Researcher: The target is endoribonuclease YbeY from an unclassified Nitrospirota bacterium: MPVVLQNRQRVVALDRVWLRRTAEAVLSAARADDAELSLVLVSDRRMRALNRRYRKKDRATDVLAFPLTPSYTLPPRGGGKGEGTRPSSPPMLLGDVVISVPTARRQAAELGHGLREELRRLLVHAVLHLMGYDHERGPRDAALMARKEQAILKALGGRVRVGVQE

The starting binder is a nanobody: EVQLVESGGGLVQPGGSLRLSCAASGFTISDYFMSWVRQAPGKGLEWIGRIFIDGFLLYNPSLESLVTISRDNSKNTLYLQMNSLRAEDTATYYCARHGGYSGRGRSGRSYWGQGTTVTVSS

Here is the predicted structure of the unmutated complex.
């Protein structure tokens, strides 16, 4: 079940094979193996336009996520499920992740790691948003999402390769 | 109050064309990210394409040469034009309003129509 990758920017050269495989690995680690993800790579100009229209902020940001499927599944917080929400077959459509690659490159430099590591982190963050996690709802939700992010990053190998030995 | 009603489905012969409509009510269609999605019998959901608020179109690359999405804001309606239809295009076709976006606590609830069935058969 594929990642549909569309590169709509030419500012930063990208390894599309690596990026597709990385996104697929993120989906697998998030237990969304059969989901389809649309991943769109854009420039700062396009991201600024999207961010202005959706967030009312006239500036680029690193990533936006646009879920298509109703709240896919969050892990139950207390068990005891009734018939209230019947899990459907895993949807083939999780939604869209839109990344500004020039912004990601600048953030990677500021954080002292490579672009590949930054893209991995942004993909994990965005996929969790598509699945219904939201770190802006309060401290508990932020902690939950952070723990899940860390678990997924660890499952993907955990090592920082670019800009750091080993 | 939010409703999406697809129409225009039916029986069509191979090689034919069909235009589907999605009439929206309870919201302004140009304020949201909208999609067309289909589900063939016994298969999972397959996205067809989507239109961003600013009119930017993004298609599933495997379908891009066969379909065209358009929007008429005065009628609050989304359209899907399909050409050169084949038996494998038999499916229920849905339009959907995408949920929220990153950064806010809005749950991002998506809304789907009931679907319109297209059957491609001789």

Where does it sit?

Modeller: Numbering each chain sequentially, its framework covers target Leu93, its CDR loops surround target Tyr54 and Phe66, and binder Arg50 and Asp54 pair with target Asp96 and Arg46. All structures and outcomes here are computed, not measured.

Researcher: How do the binder mutations phenylalanine 56 to leucine, glycine 100 to valine and glycine 105 to lysine rate: better, worse or equivalent?

Modeller: Far better, by prediction, so this becomes the working design. Val100 rests against target Tyr54 and Phe66, plausibly filling space glycine left empty. Leu56 keeps target Arg8 but loses Arg46, and Lys105 grazes target Glu136. The pose also shifts, and no single mutation can claim the gain.

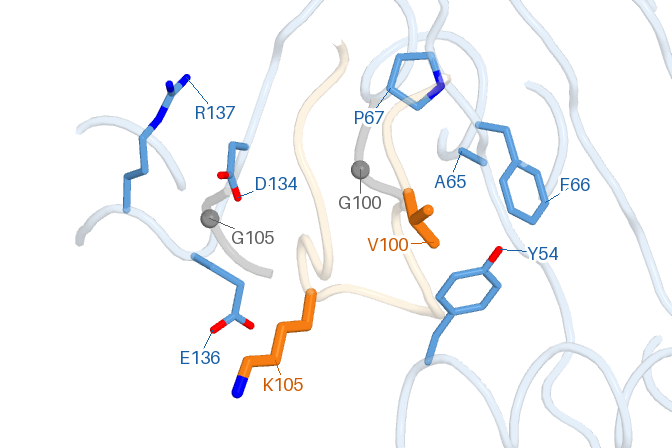
Glycine 100 to valine and glycine 105 to lysine near target Tyr54, Phe66 and Glu136, with old side chains gray, new ones orange and target residues blue. Each close-up shows one of several predicted models, with close polar atoms joined by dashes; a bond that most other predictions lack is treated as absent in the text.

Researcher: Would aspartate 54 to glutamate, serine 102 to tyrosine and arginine 106 to aspartate improve it?

Modeller: Probably not; predicted binding is far worse. Glu54 keeps the salt bridge to target Arg46, but Tyr102 trades a hydrogen bond with target Asn51 for packing, and Asp106 loses the bridge to target Asp134. Either polar loss could matter.

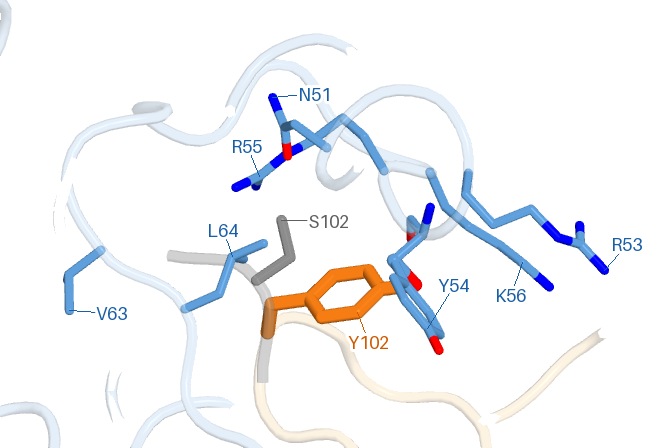
Serine 102 to tyrosine near target Asn51, Tyr54, Arg55 and Leu64.

Researcher: Should arginine 104 to lysine and lysine 105 to arginine go into affinity maturation?

Modeller: They are optional; modelled binding seems unaffected, and the working design stays. Both preserve charge and only brush target Glu136, while losing Arg104's contact with target His135 apparently costs little.

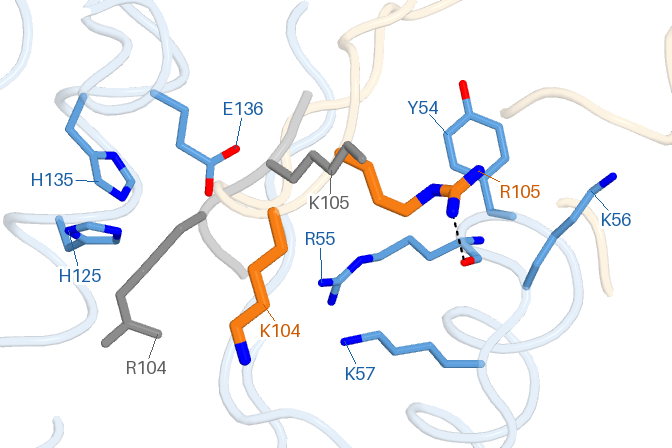
Arginine 104 to lysine and lysine 105 to arginine near target His135 and Glu136.

Researcher: True or false: valine 100 to tyrosine, arginine 106 to aspartate and serine 110 to lysine would favor binding.

Modeller: False; they are predicted to disfavor it. Tyr100 keeps valine's partners and Lys110 gains contacts along target Pro67 to Pro70, but the pose moves. The bridge from position 106 to target Asp134 disappears again, a possible shared cause.

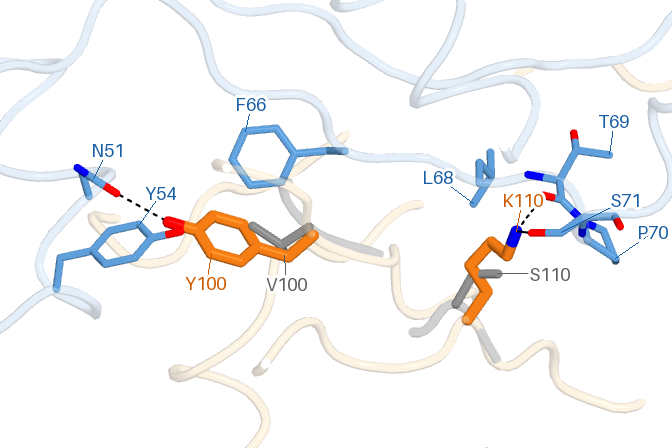
Serine 110 to lysine and valine 100 to tyrosine near target Tyr54, Phe66 and Thr69.

Researcher: Good or bad for binding: histidine 98 to alanine, arginine 104 to histidine and serine 110 to histidine?

Modeller: Bad, as modelled. His98 lies along target Phe66 to Leu68, hydrogen-bonding to the Phe66 backbone and Asp96, and alanine can make neither bond. His104 also loses target His135. His110's new bond to the target Pro67 backbone apparently cannot compensate.

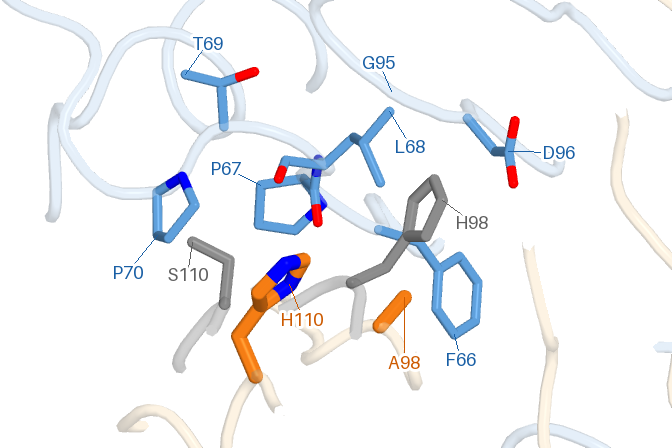
Serine 110 to histidine and histidine 98 to alanine near target Phe66, Pro67 and Asp96.

Researcher: Might a variant with tyrosine 32 to isoleucine, isoleucine 53 to leucine and serine 102 to lysine bind more poorly?

Modeller: Yes, poorer binding is expected. Position 32 stays peripheral, Leu53 loses target Leu50, and Lys102 bonds to the target Tyr54 backbone instead of Asn51 as the pose shifts. Position 102 may prefer something small.

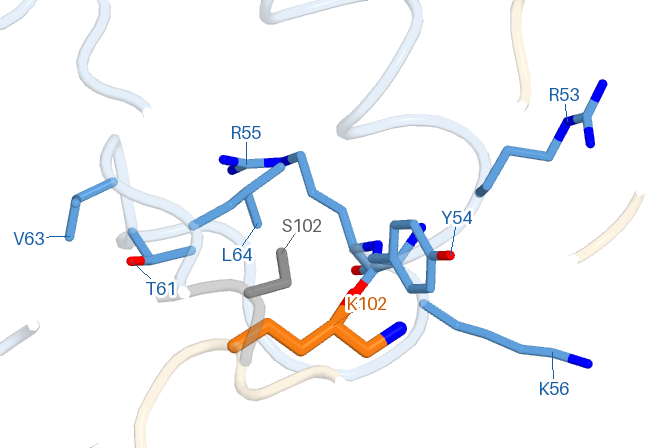
Serine 102 to lysine near target Tyr54 and Arg55.

Researcher: Better, worse or equivalent: tyrosine 32 to phenylalanine with arginine 50 to asparagine?

Modeller: Worse, in the prediction. Position 32 still only skims target Tyr54, so the likelier cause is Asn50, which replaces the salt bridge to target Asp96 with a hydrogen bond.

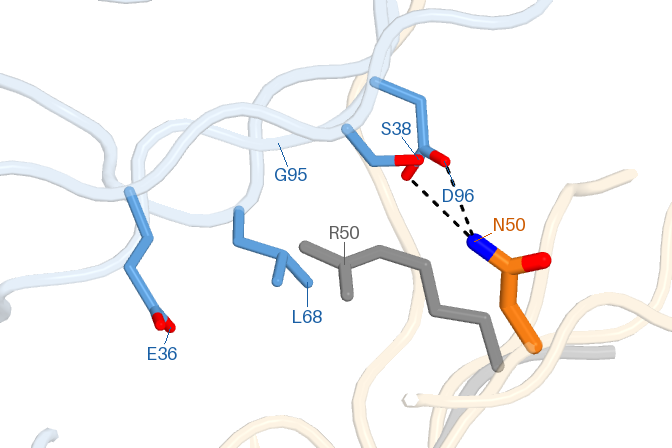
Arginine 50 to asparagine near target Ser38 and Asp96.

Researcher: Would phenylalanine 33 to tryptophan and valine 100 to glycine make a better binder?

Modeller: Probably not; computed binding looks worse. The bulkier Trp33 meets the same target Phe66, Asp96 and Val98, while Gly100 gives up close contact with target Tyr54 and Phe66. The pose shifts; crowding or lost packing could be responsible.

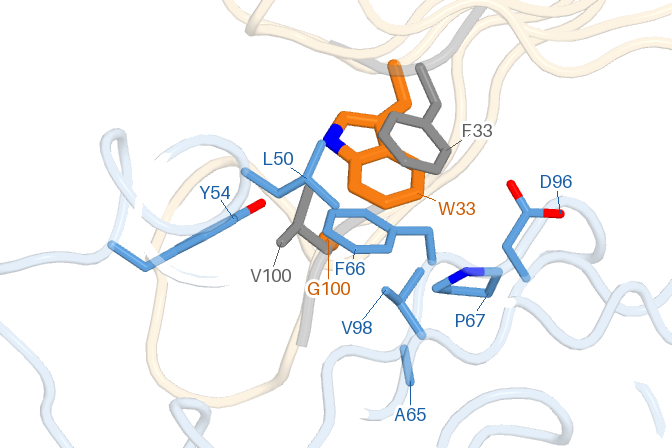
Phenylalanine 33 to tryptophan and valine 100 to glycine near target Tyr54, Phe66 and Asp96.

Researcher: Do arginine 104 to asparagine and serine 110 to proline belong in affinity maturation?

Modeller: Yes; they seem to boost predicted binding, and both join the working design. Asn104 adds hydrogen bonds to target His125 and His135, where arginine only leaned on the latter. Pro110 settles against target Leu68 and Pro70, a nonpolar patch serine hardly reached.

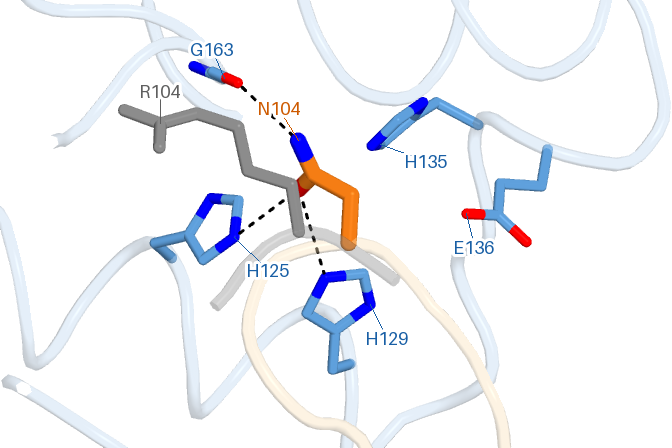
Arginine 104 to asparagine near target His125 and His135.

Researcher: True or false: isoleucine 53 to proline with leucine 58 to serine would favor binding.

Modeller: True, by prediction, and both are carried forward. Pro53 retains target Leu50 and Arg53, perhaps while stiffening its loop. Ser58 exchanges packing against target Gln6, Arg8 and Val40 for a hydrogen bond to Gln6. These contacts do not clearly explain the gain.

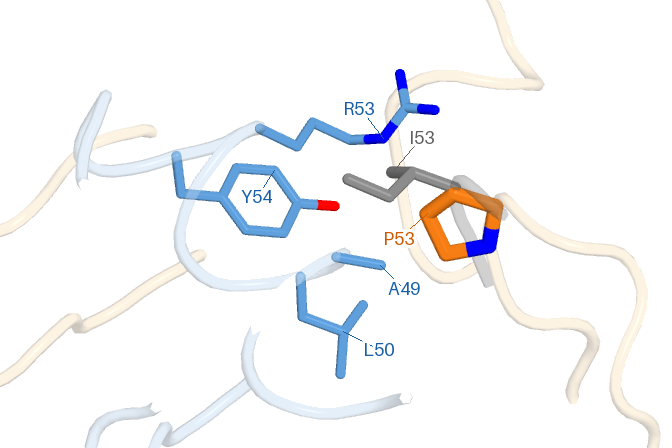
Isoleucine 53 to proline near target Leu50 and Arg53.

Researcher: Are serine 30 to aspartate and histidine 98 to methionine good or bad?

Modeller: Bad; predicted binding falls sharply. Asp30 gains a backbone hydrogen bond to target Arg53. Met98 still lies against target Phe66 and Leu68 but loses the bond to the Phe66 backbone, as alanine did, suggesting that packing alone is insufficient there.

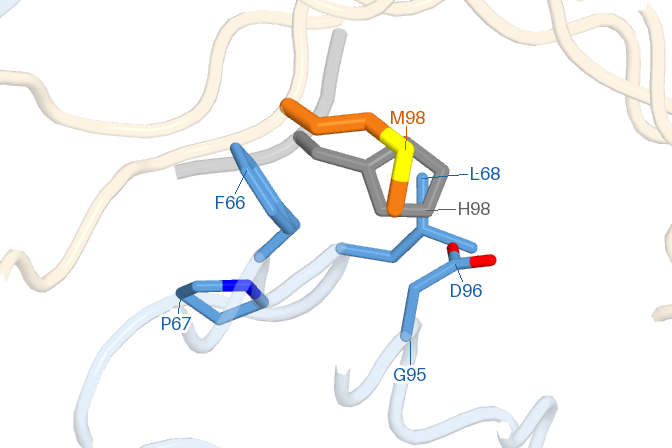
Histidine 98 to methionine near target Phe66, Leu68 and Gly95.

Researcher: Might phenylalanine 33 to leucine with serine 58 to leucine weaken binding?

Modeller: No; this variant is expected to bind better and becomes the working design. Leu33 keeps target Phe66 and Asp96 while releasing Leu50 and Val98, and Leu58 again rests against target Gln6 and Val40. Binder Trp47 gains target Ser38, Leu68 and Gly95, so the surrounding fit may improve.

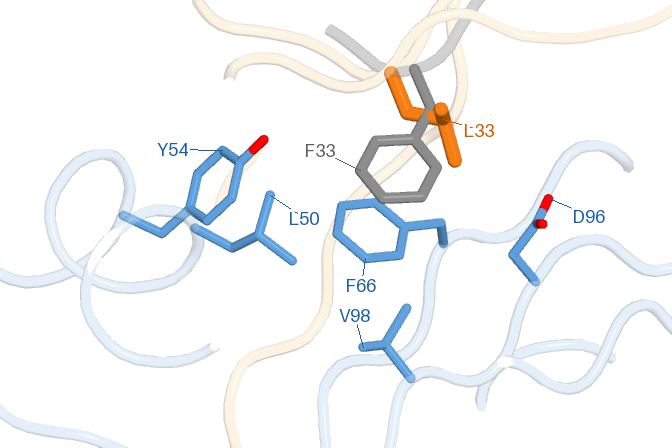
Phenylalanine 33 to leucine near target Phe66, Asp96 and Val98.

Researcher: Evaluate leucine 33 to lysine with leucine 56 to tryptophan: better, worse or equivalent?

Modeller: Worse, as computed. Lys33 adds a salt bridge to target Asp96, and Trp56 spreads beyond target Arg46 to Arg8, Val40, Val42 and Leu50. Those gains do not explain the result, though burying charge or bulk may be costly.

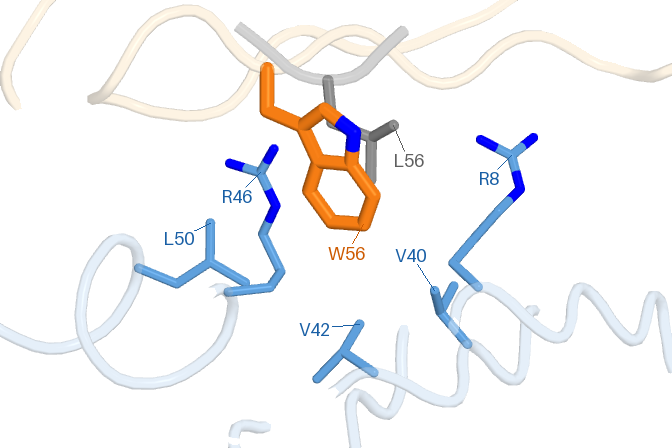
Leucine 56 to tryptophan near target Arg8, Val40 and Arg46.

Researcher: Would aspartate 31 to leucine and tyrosine 101 to leucine help?

Modeller: Probably not; modelled binding looks worse. Leu31 loses the salt bridge to target Arg53 and a backbone bond to target Tyr54. Leu101 keeps its backbone bond with target Ala65 but loses Asp134. Either substitution could be responsible.

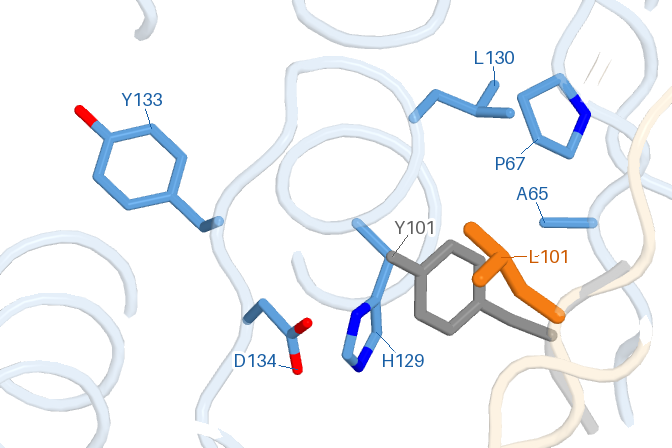
Tyrosine 101 to leucine near target Ala65, His129 and Asp134.

Researcher: Should serine 102 to threonine and serine 107 to threonine enter affinity maturation?

Modeller: They are optional; predicted binding is similar, so neither is kept. Thr102 swaps hydrogen bonds to target Asn51 and Arg55 for packing against Tyr54 and Leu64, and Thr107 loses a bond to the target Tyr54 backbone. Those bonds therefore seem replaceable.

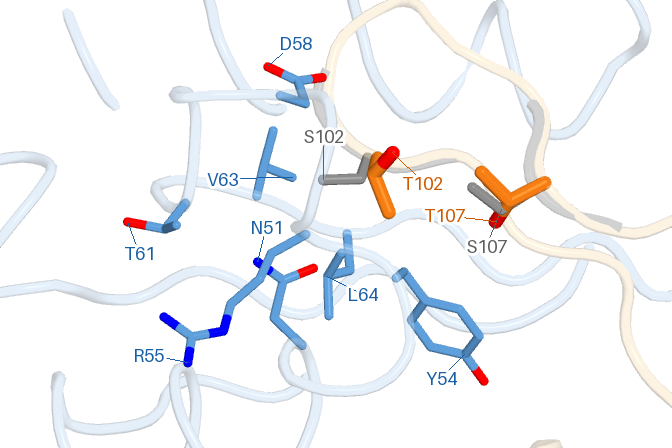
Serine 102 to threonine and serine 107 to threonine near target Asn51, Tyr54 and Leu64.

Researcher: Which design is best overall?

Modeller: The one carrying Leu33, Pro53, Leu56, Val100, Asn104, Lys105 and Pro110, predicted to bind far better than the start: EVQLVESGGGLVQPGGSLRLSCAASGFTISDYLMSWVRQAPGKGLEWIGRIFPDGLLLYNPSLESLVTISRDNSKNTLYLQMNSLRAEDTATYYCARHGVYSGNKRSGRPYWGQGTTVTVSS

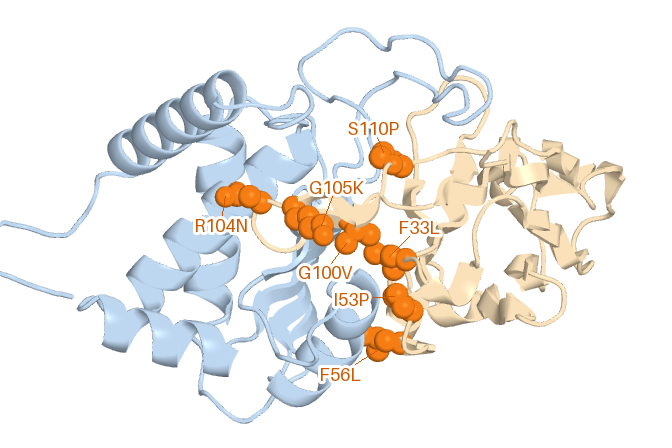
The final complex, with the target pale blue, the binder pale orange and side chains differing from the start as orange spheres.

Researcher: What does this target want from a binder?

Modeller: The predictions favor compact nonpolar side chains at binder positions 33, 53, 100 and 110, against target Leu50, Tyr54, Phe66 and Leu68, with leucines at binder 56 and 58. They favor hydrogen bonds from binder His98 to the target Phe66 backbone and from binder Asn104 to target His125. Binder Asp31, Arg50 and Asp54 supply opposite charges for target Arg53, Asp96 and Arg46.

They disfavor variants that replace binder His98, remove the charge at 31 or 50, put aspartate at 106, or add long or bulky side chains at 33, 56, 100 or 102. Because the mutations come in groups, each preference remains an inference.